Student: The target is a putative transcriptional regulator from bacteria: MNHPKGRWRAEMPKRRDTVEQDNDDKPVAAERLIFAKNFRKARIAAKLSQRDVRDKTGFAQSWVSEIETGKMAITIDNMAKLAHCVDVPLWQLLVPS

The starting nanobody, numbered sequentially along its chain, is: EVQLVESGGGLVQAGESLRLSCAASGSVSGIARAGWYRQPPGKQREGVAAINYYGDIDYAESVKGRFAISKANAKNTVYLQMNSLRPEDTAVYYCKVRVPFDAYWGQGTQVTVSS

Predicted structure:
Amino acid sequence: MNHPKGRWRAEMPKRRDTVEQDNDDKPVAAERLIFAKNFRKARIAAKLSQRDVRDKTGFAQSWVSEIETGKMAITIDNMAKLAHCVDVPLWQLLVPS
Amino acid sequence: EVQLVESGGGLVQAGESLRLSCAASGSVSGIARAGWYRQPPGKQREGVAAINYYGDIDYAESVKGRFAISKANAKNTVYLQMNSLRPEDTAVYYCKVRVPFDAYWGQGTQVTVSS
Repeated sequence: MNHPKGRWRAEMPKRRDTVEQDNDDKPVAAERLIFAKNFRKARIAAKLSQRDVRDKTGFAQSWVSEIETGKMAITIDNMAKLAHCVDVPLWQLLVPS
Repeated sequence: EVQLVESGGGLVQAGESLRLSCAASGSVSGIARAGWYRQPPGKQREGVAAINYYGDIDYAESVKGRFAISKANAKNTVYLQMNSLRPEDTAVYYCKVRVPFDAYWGQGTQVTVSS
């Protein structure tokens, strides 16, 4: 029985062979995670709490927390508001590492 | 790293002017916010003036109208023009520079205003 039948399941699903393929359950762009980490670092360098960011921008503290952990999508306009809050142009928060 | 060189301090009489400079050198990728703090004799360090990347400026109430902060981005240098100086402006003045992810302090320059 030499047929290459063993590929049945692999063919049928492009499904889930690896965790990362997934874009379904956790579709997180690398740029979201880069921004999240860099904004947190810039906020700490500015000595601002997440509540200070709320007071300066109107964004809820819980939302800021979720942005900083990369759990929530964010629009480019809102990224720009956060960058302004920490005194840097947005592009600097999108450079890895 | 970033190094800060402060200059322009000294002894002056009340009513005179001084201009402080703070030049940042080294790995300066961009100044997010820069400004001046001062420590009067026997007192805590306090904020004086600051300017951010976008050109927004903040002053302490006690210096508004007399002091002016500015920057020369091409030279990574921040200036404090201090006019109508008073004896209570006597302090060590410190430059502080924040870059996106870190902050640095200058070593301080003495300003003394005699009556």

Tutor: All structures and binding outcomes here are computed predictions, not assay results.

Student: The first mutant combines p.Pro100Met and p.Asp102Pro in CDR3. The binder's Pro100 rests against target Val88, and its Asp102 grazes target Ala45. Is predicted binding weaker or stronger?

Tutor: Much weaker, with no reliable placement on the target. Moving a proline may reshape the loop, though neither mutation can be blamed alone.

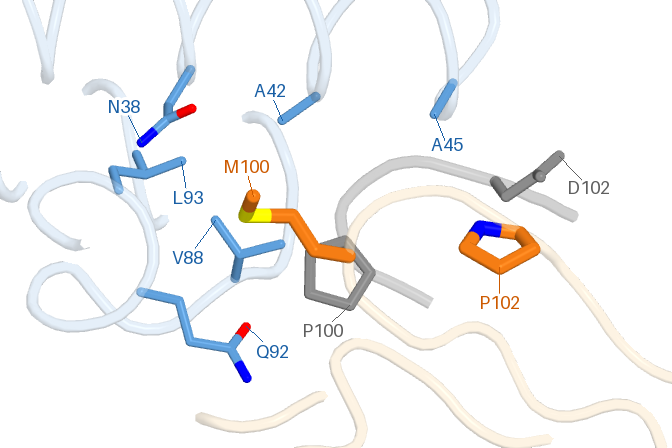
Mutations p.Pro100Met and p.Asp102Pro, with old side chains in gray, new ones in orange, and target residues including Ala45 and Val88 in blue. Only one of the repeated predictions is pictured each time, with dashes for its possible hydrogen bonds; the text follows the consensus of the predictions, so the two can differ.

Student: The binder's Phe101 lies against target Asn38, Lys41, Ala42 and Leu93. Does p.Phe101Trp, together with p.Asp102Phe beside target Ala45, make a better predicted binder?

Tutor: No, a far worse one, without a trustworthy bound structure. Two enlarged side chains may be more than this surface can accommodate.

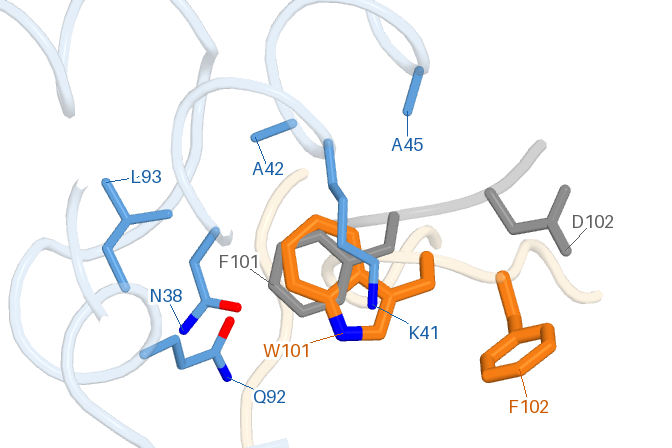
Mutations p.Phe101Trp and p.Asp102Phe near target Asn38, Lys41, Ala42, Ala45 and Leu93.

Student: How does p.Phe101Leu alone, at that same patch, affect predicted affinity?

Tutor: It decreases sharply, and the binding mode becomes uncertain. Leucine is still hydrophobic, so the patch probably needs the flat shape of the phenyl ring.

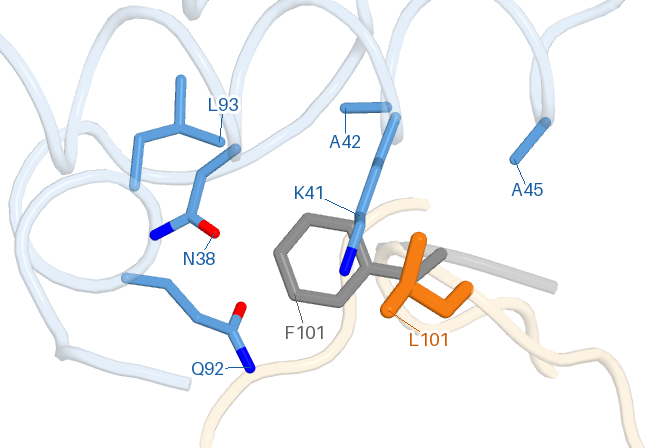
Mutation p.Phe101Leu near target Asn38, Lys41, Ala42 and Leu93.

Student: The binder's Tyr53, in CDR2, leans on target Pro89. Its Arg98, in CDR3, touches target Ala45 and Ala46, hydrogen-bonds to the Val86 backbone and forms a salt bridge with Asp87. How does predicted affinity change with p.Tyr53Arg and p.Arg98Ile?

Tutor: It falls steeply, and no dependable complex emerges. Isoleucine cannot make either of arginine's polar interactions, but losing the tyrosine ring may matter too.

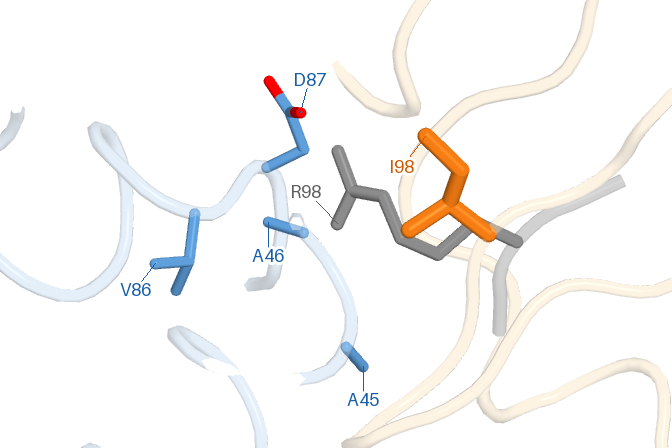
Mutation p.Arg98Ile, laid onto the earlier design's pose, near target Ala45, Ala46, Val86 and Asp87.

Student: The binder's Tyr54, in CDR2, contacts target His84, Asp87 and Val88, and hydrogen-bonds to the Val88 backbone. With p.Tyr54Phe, plus p.Pro100Val beside that same valine, is predicted binding weaker or stronger?

Tutor: Stronger, and this becomes the running best. Phe54 gives up the hydrogen bond but keeps the other contacts and adds target Pro89, while Val100 meets target Gln92. The binder's Arg33 now touches target Asp87, and its Phe101 loses target Leu93. The hydroxyl seems dispensable, though the gain could come from either mutation.

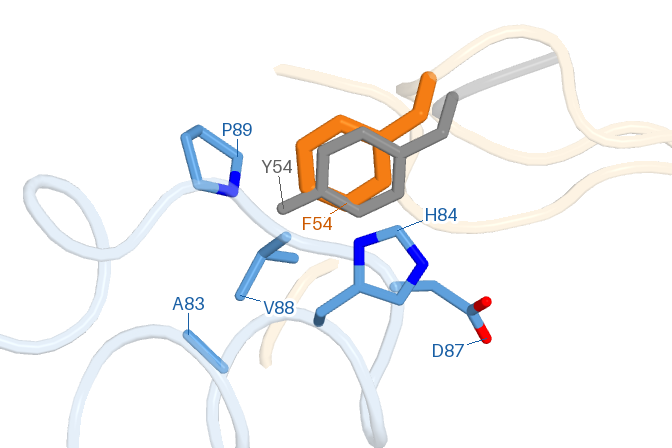
Mutation p.Tyr54Phe near target His84, Asp87, Val88 and Pro89.

Student: The binder's Asn52 sits against target Asp87 and hydrogen-bonds to it. Does p.Asn52Ser, with p.Phe54Arg replacing the ring over target His84 and its neighbours, make a better predicted binder?

Tutor: No, a much worse one, with no well-defined binding mode. Serine may be too short to reach the aspartate, and arginine may fit the ring's site poorly.

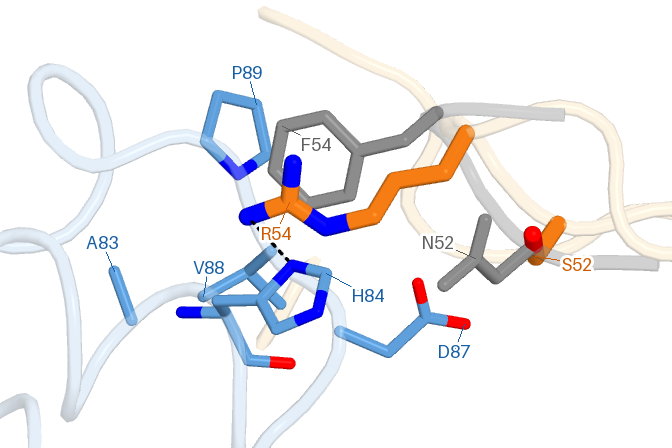
Mutations p.Phe54Arg and p.Asn52Ser near target His84, Asp87, Val88 and Pro89.

Student: What effect does p.Tyr53Phe have on predicted affinity, given the tyrosine's contact with target Pro89?

Tutor: None that is discernible, so the running best keeps Tyr53. Phenylalanine makes the same contact, suggesting that the hydroxyl contributes little.

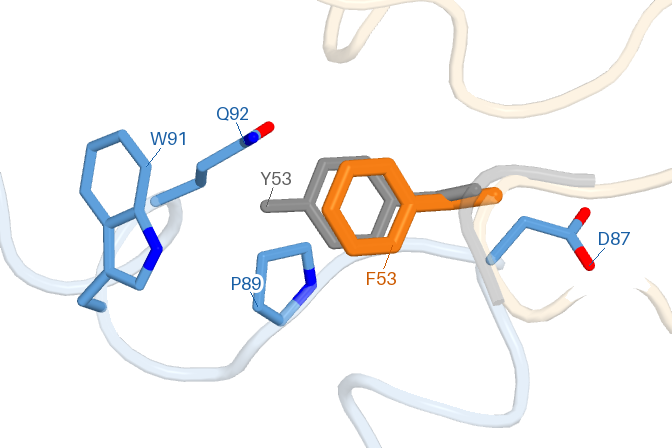
Mutation p.Tyr53Phe near target Asp87, Pro89, Trp91 and Gln92.

Student: And how does predicted affinity change with p.Tyr53Ile, again opposite target Pro89?

Tutor: It drops a long way, and the nanobody cannot be placed with confidence. Aromatic faces stack well against proline, which may explain why tyrosine and phenylalanine serve here and a branched aliphatic chain does not.

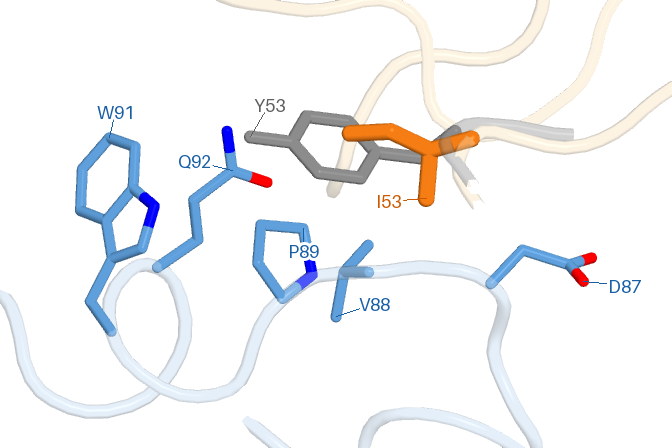
Mutation p.Tyr53Ile near target Asp87, Val88 and Pro89.

Student: The binder's Asp56 hydrogen-bonds to target His84, and its Asp102 only brushes target Ala45. Is predicted binding weaker or stronger with p.Asp56Glu and p.Asp102His?

Tutor: Stronger, and both mutations enter the running best. Glu56 keeps the hydrogen bond, His102 remains marginal, and the binder's Val100 loses target Gln92. These contacts don't explain the gain. Glutamate's extra reach or the removal of a negative charge at 102 might help.

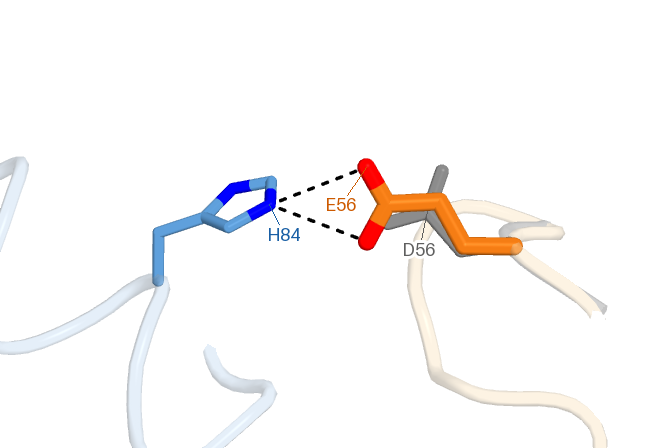
Mutation p.Asp56Glu beside target His84.

Student: In CDR1, the binder's Ser29 makes only glancing contact with target Gln92. Does p.Ser29Arg make a better predicted binder?

Tutor: No, it is about the same, and Ser29 stays. The arginine finds no lasting partner on the target, so it probably points toward solvent.

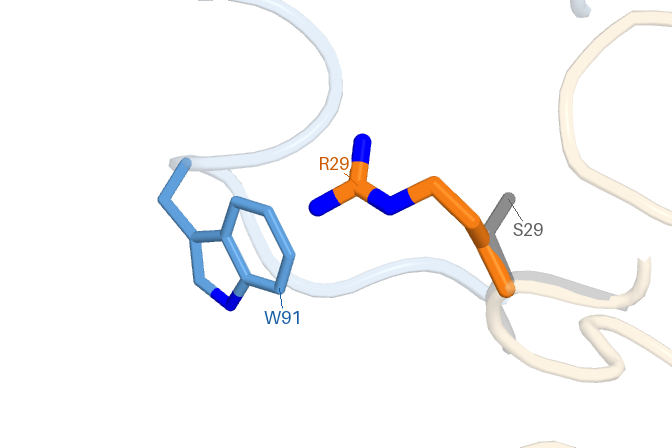
Mutation p.Ser29Arg near target Trp91.

Student: Take p.Glu56Leu with p.Arg98Tyr. The glutamate bonds to target His84, and the arginine to target Val86 and Asp87. What is the effect on predicted affinity?

Tutor: It decreases greatly, leaving no credible bound arrangement. Leucine's side chain cannot hydrogen-bond and tyrosine cannot form the salt bridge, so either loss could be responsible.

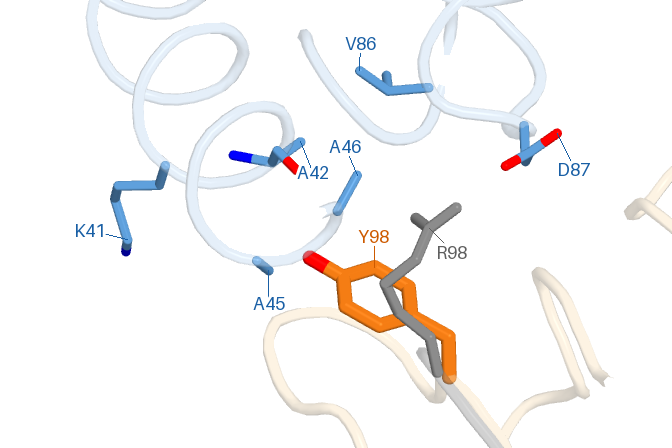
Mutation p.Arg98Tyr, laid onto the earlier design's pose, near target Ala45, Ala46, Val86 and Asp87.

Student: In the running best, Arg33 of CDR1 lies against target Asp87 and also forms a salt bridge with it. How does predicted affinity respond to p.Arg33Asn?

Tutor: It falls sharply. Asn33 hardly reaches the aspartate, and the binder's Arg98 loses its close packing there, although its Val100 regains target Gln92. A short, neutral amide apparently cannot stand in for a long, positive side chain.

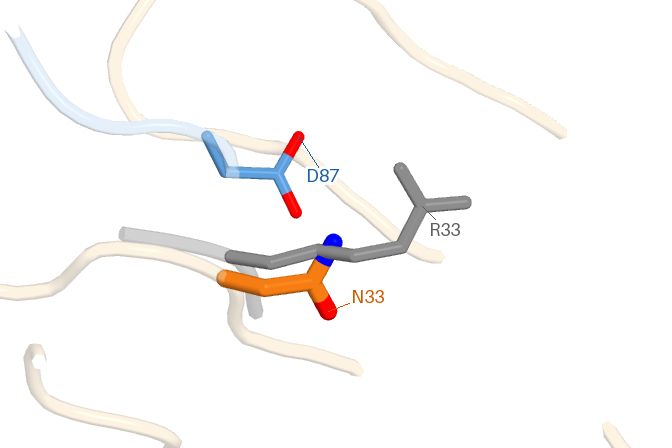
Mutation p.Arg33Asn beside target Asp87.

Student: With p.Arg98Lys, the residue bonding to target Val86 and Asp87 stays positive. Is predicted binding weaker or stronger?

Tutor: Far weaker, and the complex is no longer reliably modelled. Charge alone seems insufficient. Arginine's broad guanidinium group can probably engage the backbone and the carboxylate together in a way that lysine's single amino group cannot.

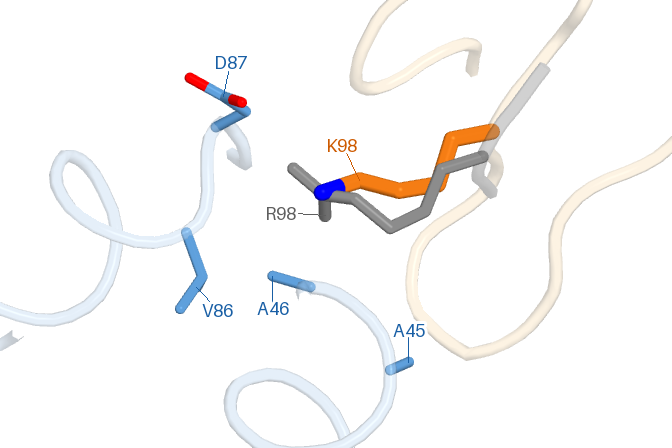
Mutation p.Arg98Lys near target Ala45, Ala46, Val86 and Asp87.

Student: The binder's Arg33 pairs with target Asp87, and its Val100 now rests on target Val88. Do p.Arg33Ser and p.Val100Ile make a better predicted binder?

Tutor: No, a far worse one, whose position is uncertain. Losing the salt bridge could be enough, judging by the asparagine mutant, so this says little about isoleucine at 100.

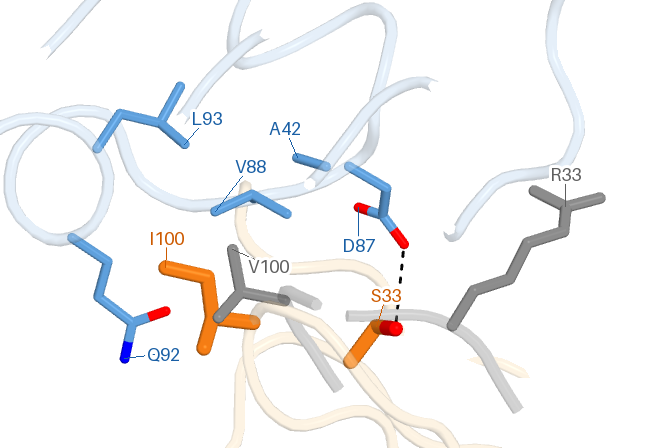
Mutations p.Val100Ile and p.Arg33Ser near target Asp87, Val88 and Gln92.

Student: The binder's Phe101 currently contacts target Asn38, Lys41 and Ala42. What does p.Phe101Trp by itself do to predicted affinity?

Tutor: It decreases markedly. Yet tryptophan keeps those contacts and adds target Leu93, while the binder's Val100 picks up target Gln92, so the contacts don't account for the loss. Since leucine also fares badly, the site may be closely matched to phenylalanine's size and shape.

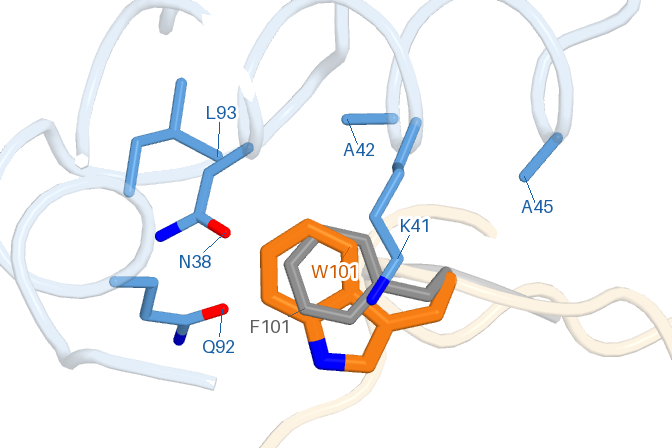
Mutation p.Phe101Trp near target Asn38, Lys41, Ala42 and Leu93.

Student: The binder's Phe54 covers target His84, Asp87, Val88 and Pro89. What change in predicted affinity follows p.Phe54Leu?

Tutor: It falls heavily. Leucine merely skims target His84, and the surroundings shift. The binder's Tyr53 now contacts target Asp87 and Val88, its Arg98 loses packing against that aspartate, and its Glu56 comes close to it, putting like charges together. The ring probably both fills this site and keeps CDR2 aligned.

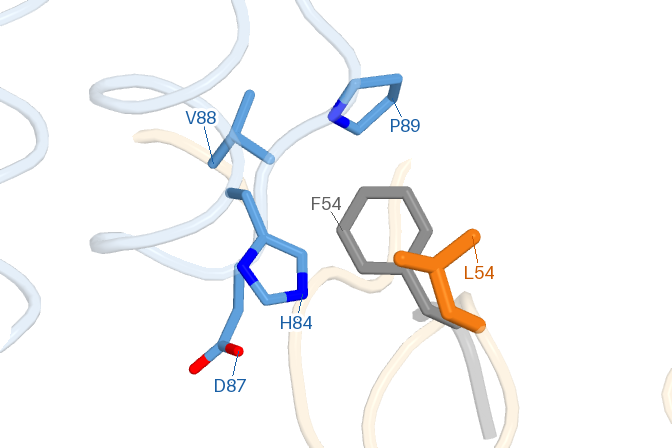
Mutation p.Phe54Leu near target His84, Asp87, Val88 and Pro89.

Student: Suppose p.Phe54Tyr restores the original residue at that site, while p.Val100Tyr replaces the valine against target Val88. Is predicted binding weaker or stronger?

Tutor: Much weaker, with no convincing docked structure. Tyr54 is accommodated in the starting design, so crowding by Tyr100 is the likelier cause, although that mutation is not tested alone.

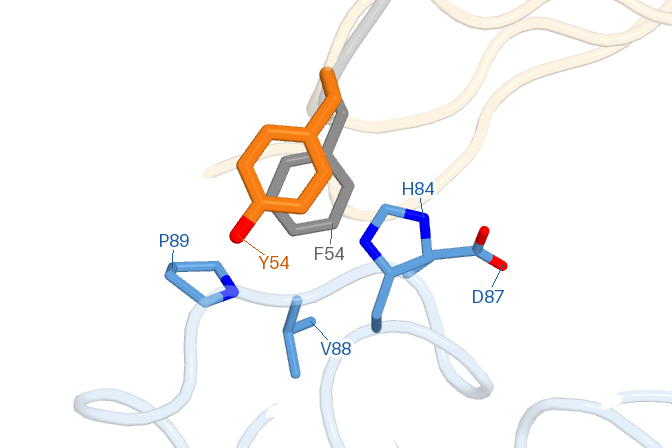
Mutation p.Phe54Tyr, laid onto the earlier design's pose, near target His84, Asp87, Val88 and Pro89.

Student: The binder's Gly30, in CDR1, has no consistent contact with the target. Does p.Gly30Asp make a better predicted binder?

Tutor: Yes, it does, and it joins the running best. Asp30 only lightly touches target Trp91 and Gln92, which hardly explains the improvement. Replacing a flexible glycine may steady the loop.

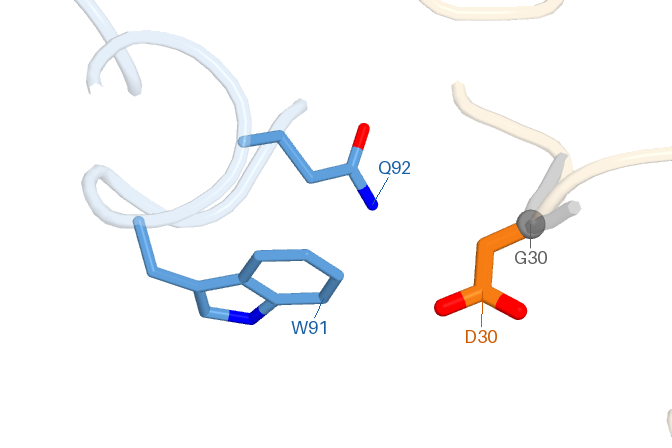
Mutation p.Gly30Asp near target Trp91 and Gln92.

Student: Which design is best overall?

Tutor: That last mutant, carrying p.Gly30Asp, p.Tyr54Phe, p.Asp56Glu, p.Pro100Val and p.Asp102His. It is predicted to bind far better than the starting nanobody, and its interface is modelled with confidence.

Its sequence is: EVQLVESGGGLVQAGESLRLSCAASGSVSDIARAGWYRQPPGKQREGVAAINYFGEIDYAESVKGRFAISKANAKNTVYLQMNSLRPEDTAVYYCKVRVVFHAYWGQGTQVTVSS

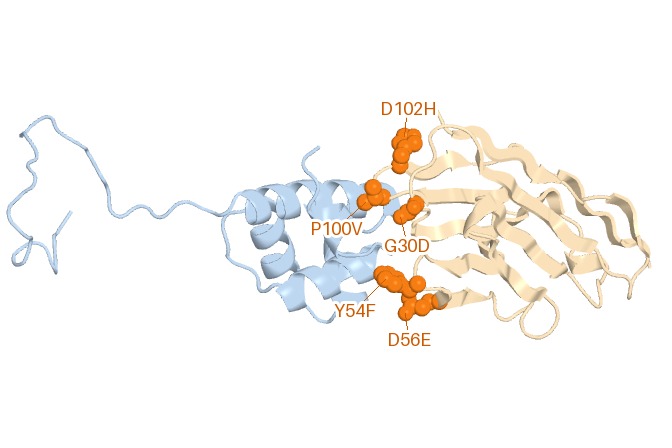
The whole final complex, with the target in pale blue, the binder in pale orange, and side chains that differ from the start as orange spheres.

Student: So what does this target want from a binder?

Tutor: The predictions favor surrounding the target's loop residue Asp87 with polar partners. The binder's Arg33 and Arg98 form salt bridges to it, Asn52 adds a hydrogen bond, and Ala32 nestles alongside. Arg98 also bonds to the target's Val86 backbone, and even lysine is a poor substitute.

Around that centre, they favor aromatic rings on the binder: tyrosine or phenylalanine at 53 against target Pro89, Phe54 across target His84, Asp87 and Val88, and Phe101 against the helix bearing target Asn38, Lys41 and Ala42. The best design also has a compact valine at 100 beside target Val88 and a glutamate at 56 bonding to target His84, though neither is tested alone. At the edge, aspartate is favored over glycine at 30, while arginine at 29 makes no difference.

The predictions argue against replacing either interface arginine, exchanging the rings for aliphatic chains, enlarging 101 to tryptophan and, less certainly, putting a bulky residue at 100.